Q: A proline, with its rigid ring, sits in a loop beside a helical patch of the target, a MoaD/ThiS family protein from Anaerolineae bacterium. The target's sequence is: MQRRHISDQFVVLERGCLMAAVEVRIPPQIARELGAQRWESIDADTVAGMVDALDLRYPGIAAQLLTPEGTPRAWINIFIDERDIRSLDGMATKLRPDLKVYIVPAIGGG

The starting nanobody, numbered sequentially along its chain, is: QVQLQESGGGLVQAGGSLRLSCAASGSTFSIKGMGWYRQAPGKLRELVAAITSNGLIIYADSVKGRFTISRDNAKNTVYLQMNSLKAEDTAVYYCNAYTVVGGIYDHYWGQGTQVTVSS

Predicted complex (target, then binder):
């Protein structure tokens, strides 16, 4: 006999906006190394929050993307659609649902 | 440093429910996220659910719709409500806290609590 919990009307206290997550593209070398998908759906309100959420899913990914000071490593670029976050608010750049975020290696001087 | 105390594991029939708790103590102001990971015999440890300090929530696909993570900020405690349990959910469940101190990223792990789902 299956036993069911009394209620399915559980309220999620930490439920954020019910909007679609941002789509994050992971560099192929990092995705292979950590067993990650090339595209990950992440709920985040800033780029910094996005990296934190990624590191919770794949412990260690933040250290590959960021310096100890919390900025992107020199060999990592982060784009929102077509814009480098360095031309925006950097790691504090706000995200909204349906944005595509590209984490790409800085190949061949850029 | 961060210490984690897990509770709530046990034996339950398939279709049943359990609620896990994990209380954090120590240098809790540096915690940027907490979550639950599980490891079944012969498998790698995998993410189950996590919640960041700003309230973002992540679930593994295999538990979406069945498990709910929540947080009580006043107690530095996270909970995992596990409903509609299946035999494949049998594992040791580990609490994790993710911290950034002086720019250094660290993960702290609890001792684990066994969840066994009998069919």
């Amino acid at each position: 006999m299956q036993r069911r919990h009394i209620s399915d009307q559980f309220v999620v206290l930490e439920r954020g906006c019910l909007m679609a997550a941002v789509e994050v593209r992971i560099p192929p070398q990092i995705a292979r190394e950590l067993g990650a998908q090339r595209w990950e759906s992440i709920d985040a309100d800033t780029v910094a929050g996005m990296v934190d959420a990624l590191d919770l899913r794949y412990p260690g990914i933040a250290a590959q993307l960021l310096t100890p000071e919390g900025t992107p490593r020199a060999w990592i670029n982060i784009f929102i659609d077509e814009r480098d976050i360095r031309s925006l608010d950097g790691m504090a750049t706000k995200l909204r649902p349906d944005l595509k975020v590209y984490i790409v290696p800085a190949i061949g001087g850029g | 440093q961060v210490q984690l105390q897990e509770s709530g594991g046990g034996l339950v029939q398939a279709g049943g429910s359990l609620r896990l708790s994990c209380a954090a103590s120590g240098s809790t102001f540096s915690i940027k996220g907490m979550g639950w990971y599980r490891q079944a015999p012969g498998k790698l440890r995998e993410l189950v659910a996590a919640i960041t300090s700003n309230g973002l929530i992540i679930y593994a696909d295999s538990v979406k719709g069945r498990f709910t993570i929540s947080r009580d900020n006043a107690k530095n405690t996270v909970y995992l409500q596990m409903n509609s349990l299946k035999a494949e959910d049998t594992a040791v469940y580990y609490c994790n806290a993710y911290t950034v101190v002086g720019g250094i990223y660290d993960h702290y792990w609890g001792q684990g609590t066994q969840v066994t789902v009998s069919s």

What kind of evidence is there?

A: Every structure and outcome here reflects a model's prediction of the interface, and none is measured. The starting design has no reliable pose, so its contacts are unknown.

Q: What does Y to F at position 105, in CDR3, do?

A: The mutant is expected to be a weaker binder than the start. It has no dependable pose either, so contacts cannot explain the change.

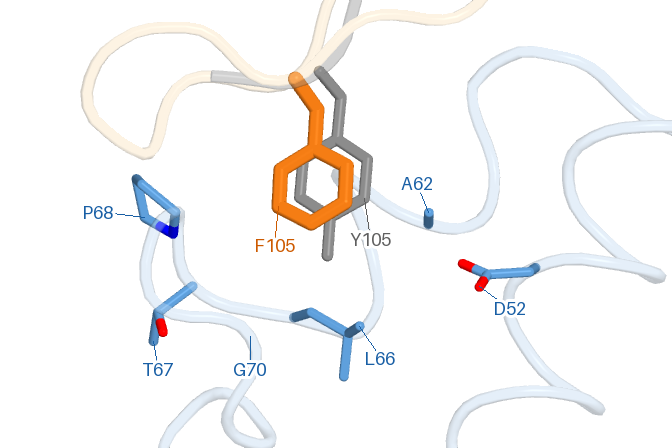
Y to F at 105 near target A62, L66 and T67, with the old side chain gray, the new orange and target residues blue. These views use one predicted model apiece and draw its polar contacts as dashes; some don't hold up in repeat predictions, and the text doesn't count them.

Q: And G to N at position 55 in CDR2, with Y to I at position 98 in CDR3?

A: A weaker binder is expected. The pose stays uncertain, and the two effects cannot be separated.

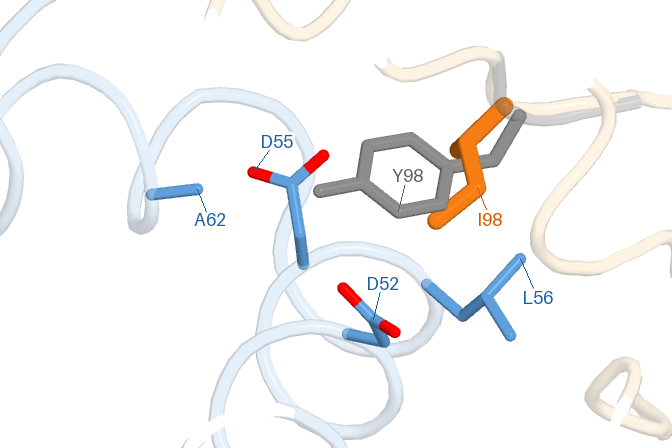
Y to I at 98, with target D52, D55 and L56.

Q: What about H to V at position 107, in CDR3?

A: This is expected to be a weaker binder than the start, with no trustworthy contacts to say why.

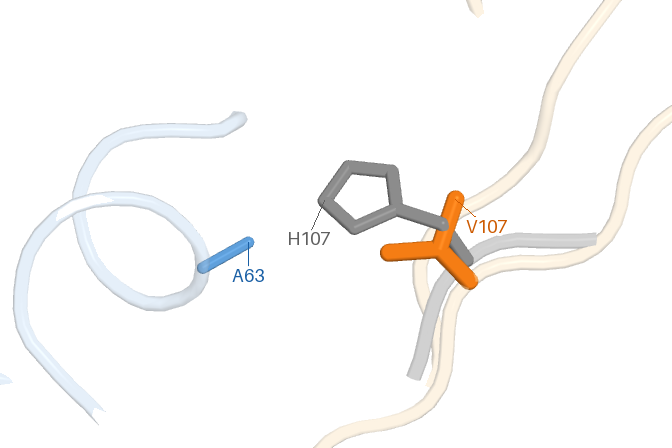
H to V at 107 near target A63, with the old binder laid onto the new pose.

Q: Suppose G to E at position 33 in CDR1 accompanies G to A at position 103 in CDR3?

A: Replacing both glycines is expected to give a weaker binder. The pose remains unresolved, and the start is kept.

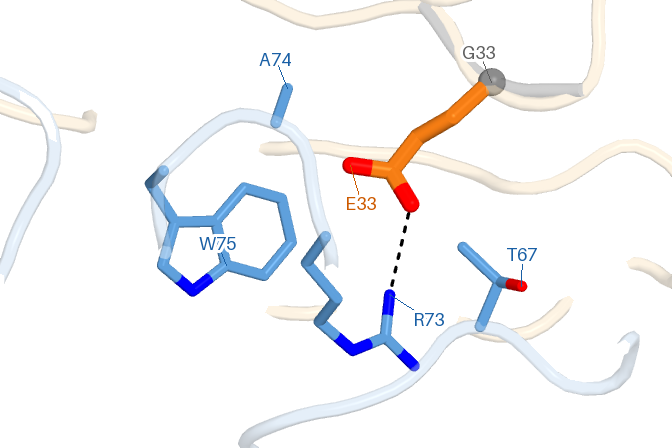
G to E at 33 near target T67, R73, A74 and W75, with the old binder laid onto the new pose.

Q: How does V to H at position 100, in CDR3, fare?

A: It is expected to be a stronger binder and becomes the best design so far. A pose emerges in which H100 hydrogen-bonds to the backbone of target P68. Valine's side chain cannot make that bond, which may help anchor the loop.

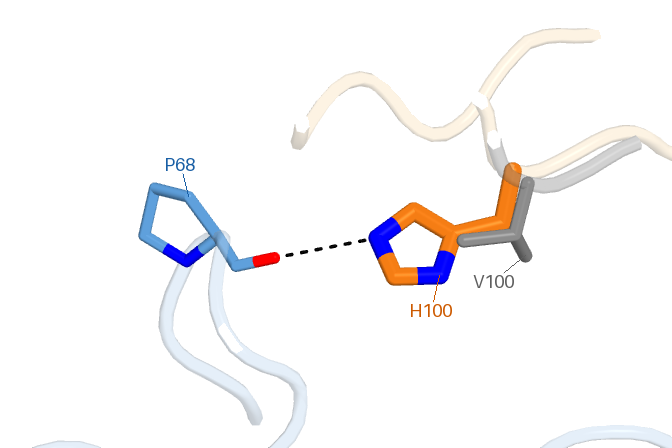
V to H at 100, with target P68.

Q: In CDR2, I58 rests against target A53 and L56. What does I to L at position 58 do?

A: The mutant is expected to be a stronger binder, so leucine is carried forward. It keeps target A53 and trades L56 for R57. Branching farther from the backbone may fit this helix surface better.

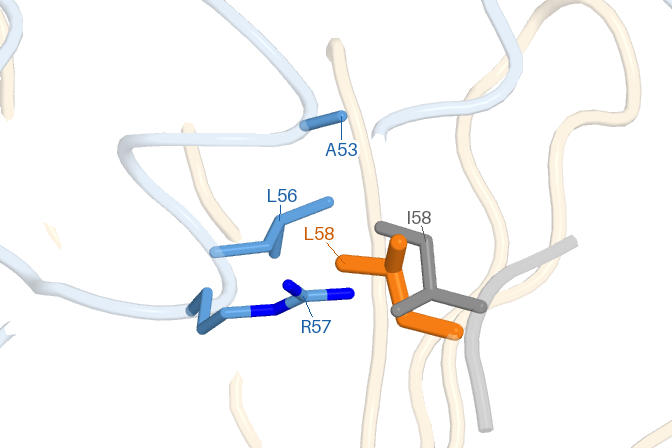
I to L at 58, with target A53, L56 and R57.

Q: The binder's K32 lies against target D52 and forms a salt bridge with it. What about K to L at position 32?

A: A far weaker binder than the best design so far is expected, and the pose becomes uncertain. Leucine probably makes a poor neighbor for the carboxylate.

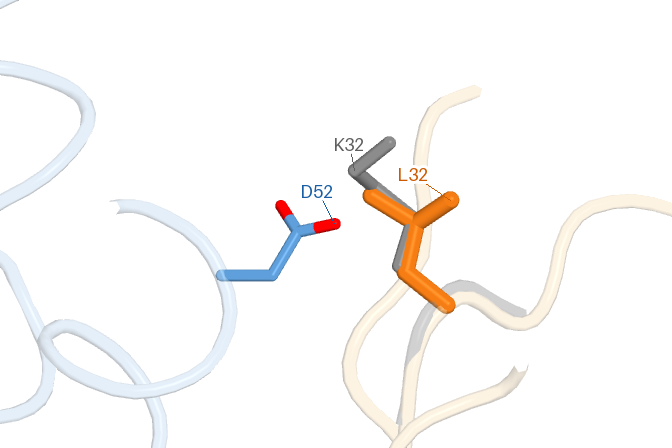
K to L at 32 near target D52, laid onto the earlier pose.

Q: The binder's Y98 packs against target D52, D55 and L56. What does Y to I at position 98 do alone?

A: It is expected to make a far weaker binder, with no reliable pose. Isoleucine likely cannot span the three residues as the broad ring does.

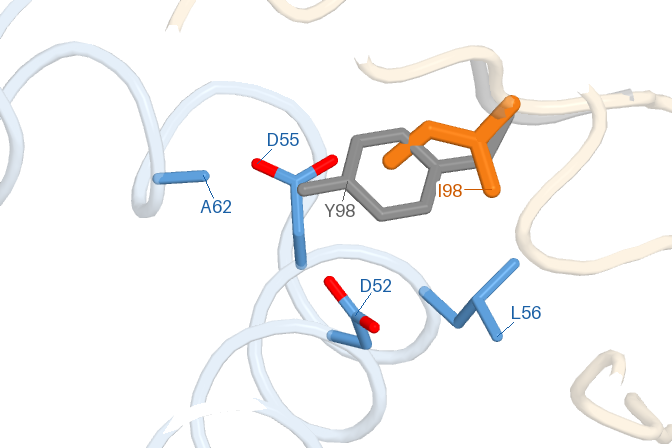
Y to I at 98 near target D52, D55 and L56, laid onto the earlier pose.

Q: The binder's L58 touches target A53 and R57, while its G103 grazes P68. What about L to I at position 58 with G to F at position 103?

A: This pair is expected to be a far weaker binder, and the model cannot place it. Isoleucine undoes an earlier gain and phenylalanine may crowd the target's loop, but their shares are unknown.

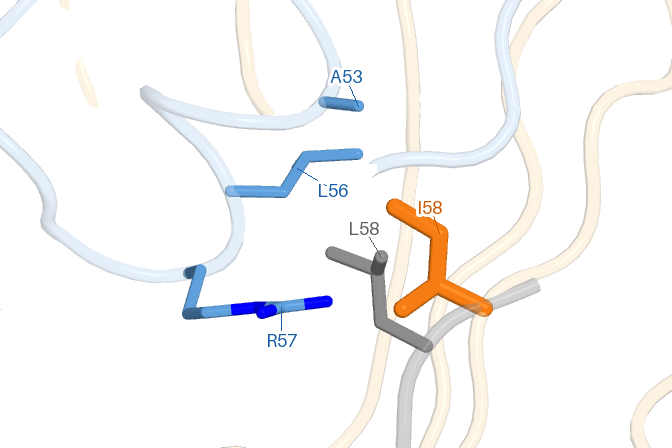
L to I at 58, with target A53, L56 and R57.

Q: In CDR2, N54 just brushes target D45. What follows from N to S at position 54?

A: A stronger binder is expected, making this the best design so far. Serine has no lasting contact with the target, so the contacts leave the gain unexplained.

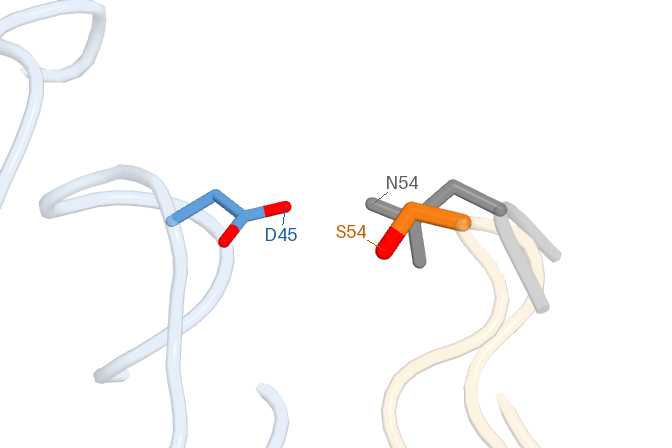
N to S at 54, with target D45.

Q: The binder's K32 pairs with target D52, and its Y59 lightly touches R57. What about K to E at position 32 with Y to Q at position 59?

A: The mutant is expected to be a weaker binder. Neither new residue holds a contact, and the pose shifts: CDR3 gains contacts with target P68, but Y98 leaves target D52 and D55. Repulsion between glutamate and D52 is plausible, though that mutation is not isolated.

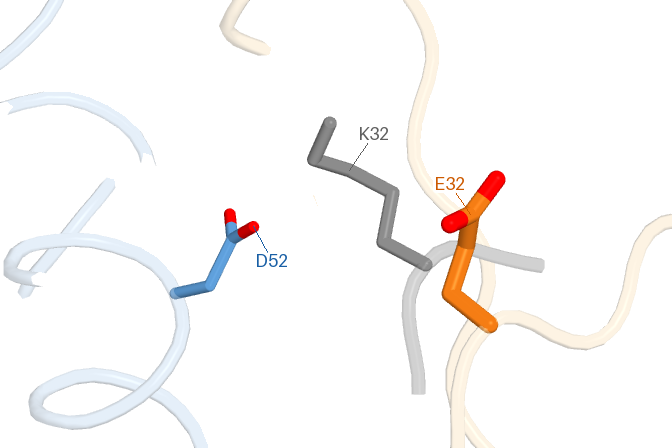
K to E at 32, with target D52.

Q: The binder's H100 bonds to the backbone of target P68. Does H to Y at position 100 change things?

A: Yes, it is expected to be a far weaker binder, without a settled pose. Tyrosine can hydrogen-bond too, but its longer reach may not suit the spacing.

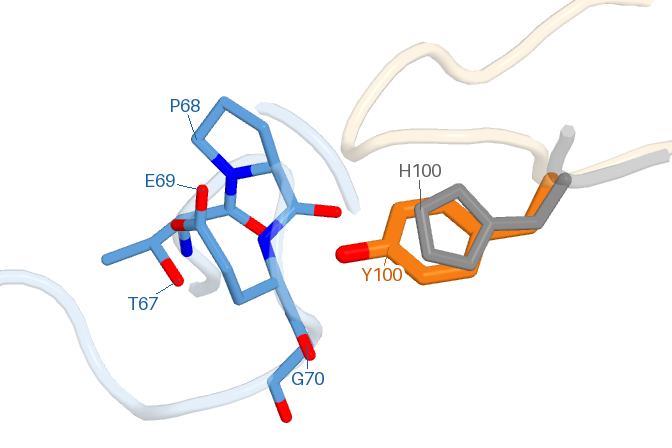
H to Y at 100 near target T67 to G70, laid onto the earlier pose.

Q: The binder's A50 sits against target L56. Its Y105 packs against A62, A63 and L66 and bonds to the backbone of T67. What about A to S at position 50 with Y to P at position 105?

A: The expectation is a far weaker binder, in a different pose. Serine only skims target L56, and proline lies against D55 and A62 without the backbone bond. Either loss of nonpolar packing could contribute.

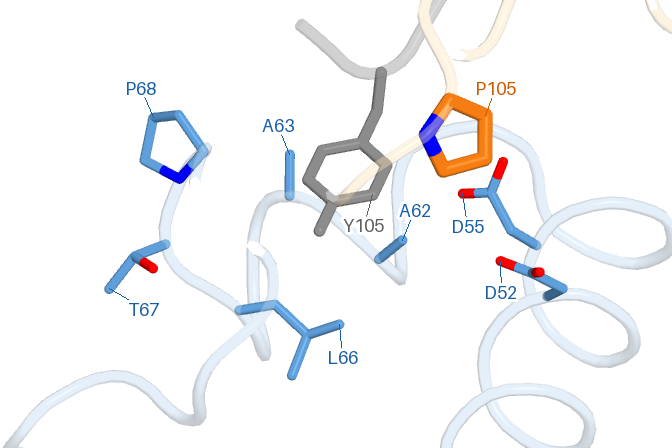
Y to P at 105, with target D55, A62, A63, L66 and T67.

Q: And replacing that same tyrosine alone, with Y to R at position 105?

A: This too is expected to be a far weaker binder. The pose shifts, and arginine forms a salt bridge with target D52 while the binder's K32 loses its own. The new charge pair apparently cannot make up for the ring's packing and hydrogen bond.

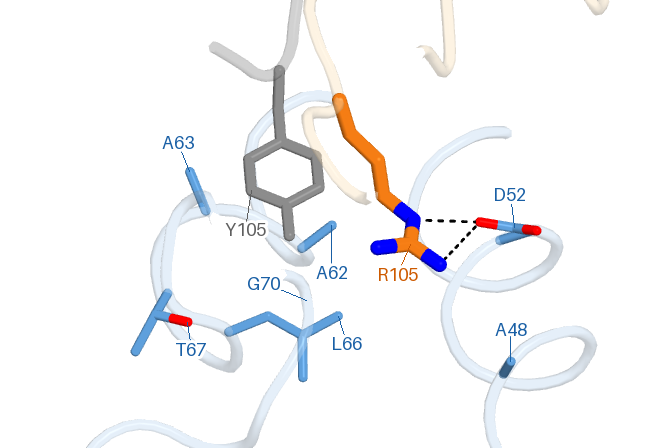
Y to R at 105, with target D52, A62, A63, L66 and T67.

Q: With S54 in place, Y98 still covers target D52, D55 and L56. How does Y to I at position 98 fare now?

A: Again a far weaker binder is expected, with no dependable pose. The repeat suggests that the ring matters with either residue at binder position 54.

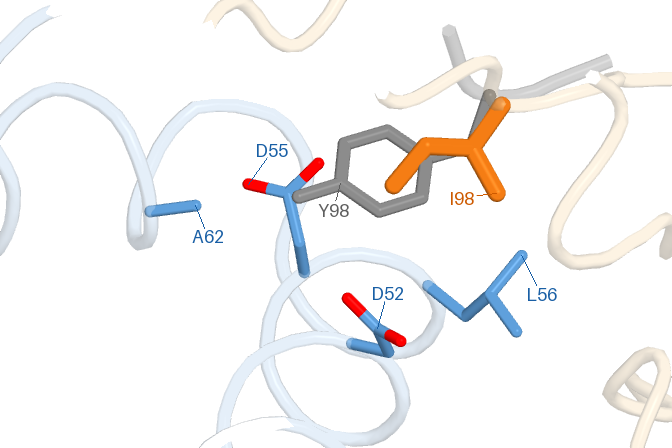
Y to I at 98, with target D52, D55, L56 and A62.

Q: The binder's own L56 packs against target D43, A44 and G49, while its V101 has no steady contact. What about L to G at position 56 with V to L at position 101?

A: The mutant is expected to be a far stronger binder and becomes the best design so far. Glycine only grazes target M19 and D43, and L101 holds no contact. The pose shifts: the binder's Y37 bonds to the backbone of target R57, and its T52 packs against D52 and A53, although K32 loses its salt bridge. Less bulk may let CDR2 settle against the helix, but neither mutation can be credited alone.

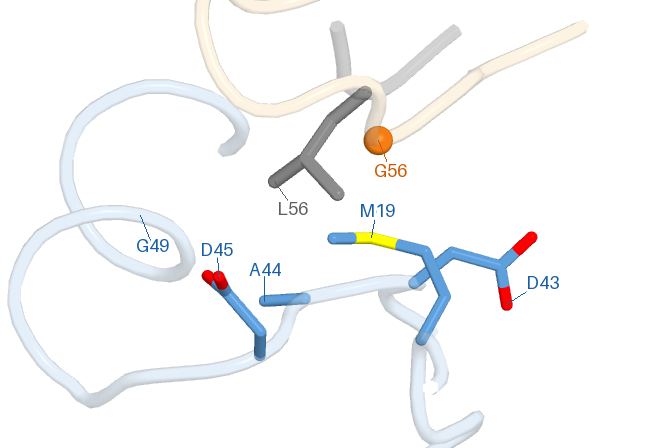
L to G at 56, with target M19, D43, A44 and G49.

Q: The binder's K32 still leans on target D52, and its G56 lies near M19 and D43. What about K to W at position 32 with G to D at position 56?

A: Together they are expected to give a far weaker binder that cannot be placed reliably. Tryptophan may be too bulky, or aspartate may repel target D43.

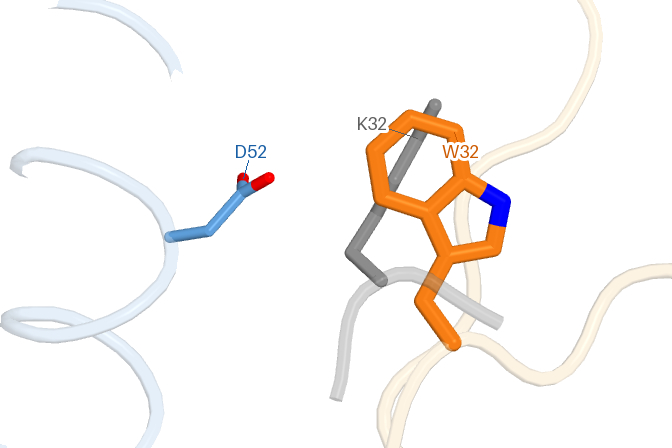
K to W at 32, with target D52.

Q: The binder's H100 retains its bond to target P68. What does reverting it, H to V at position 100, do?

A: A far weaker binder is expected, and the pose dissolves into uncertainty. That supports the backbone bond as an anchor.

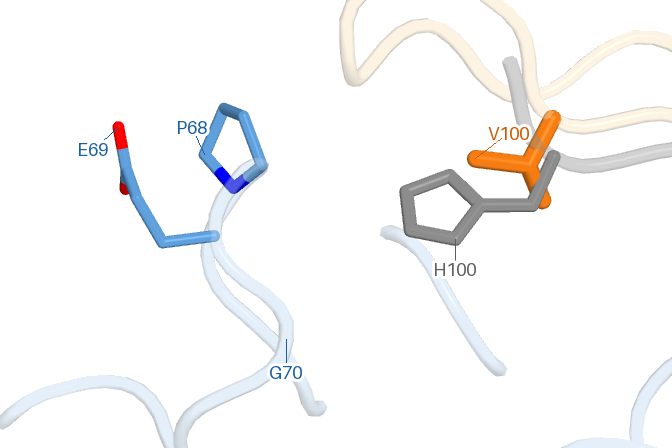
H to V at 100, with target P68, E69 and G70.

Q: The binder's L58 now rests on target A53. What about L to R at position 58?

A: It is expected to be a far weaker binder. Arginine forms a salt bridge with target E40 and bonds to the backbone of S41, but leaves A53 and lies against the positive R57. Repulsion and lost packing may outweigh the new bonds.

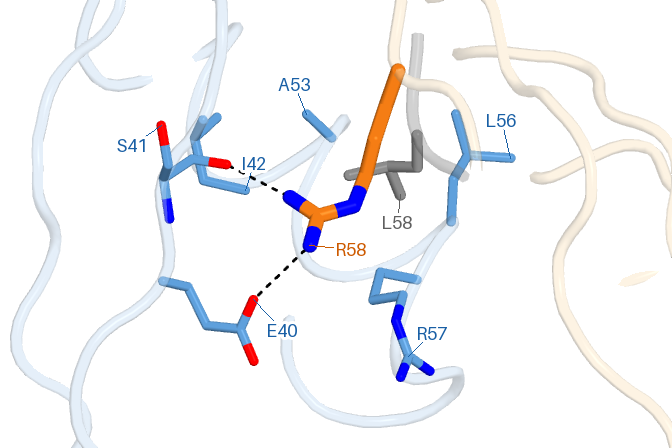
L to R at 58, with target E40, S41, A53 and R57.

Q: Which design is best overall?

A: The one carrying S54, G56, L58, H100 and L101. It has a confident modelled interface and is expected to be a far stronger binder than the start. Its sequence is: QVQLQESGGGLVQAGGSLRLSCAASGSTFSIKGMGWYRQAPGKLRELVAAITSSGGILYADSVKGRFTISRDNAKNTVYLQMNSLKAEDTAVYYCNAYTHLGGIYDHYWGQGTQVTVSS

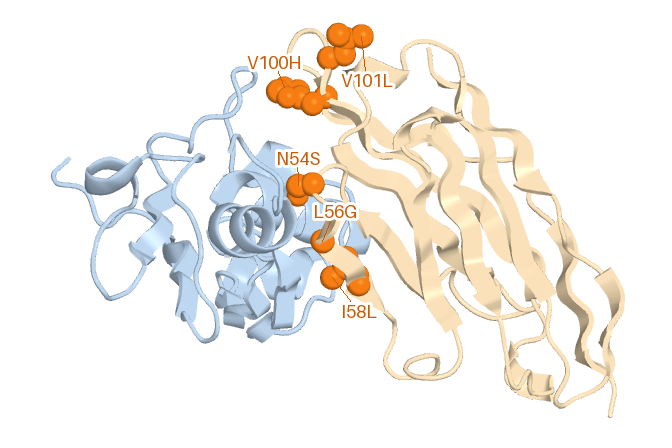
The final complex, with the target pale blue, the binder pale orange and side chains that differ from the start as orange spheres.

Q: What does this target want from a binder?

A: The predictions favor two tyrosines in CDR3: Y98 across target D52, D55 and L56, and Y105 against A62, A63 and L66, bonding to the backbone of T67 and G70. They also favor histidine at binder position 100 for the backbone of target P68, leucine at 58 against A53, and lysine at 32 beside D52, even without a salt bridge.

Around these, the binder's H107 bonds to target D55, and its Y37, L47, A50 and T52 line the helix from target D52 to R57. Small residues at binder positions 54 and 56 appear to suit, though glycine's benefit is never separated from that of L101.

The predictions disfavor losing either tyrosine ring, putting valine or tyrosine at 100, and placing leucine at 32. They also disfavor arginine at 58 or 105, where a new salt bridge comes at the cost of nonpolar packing.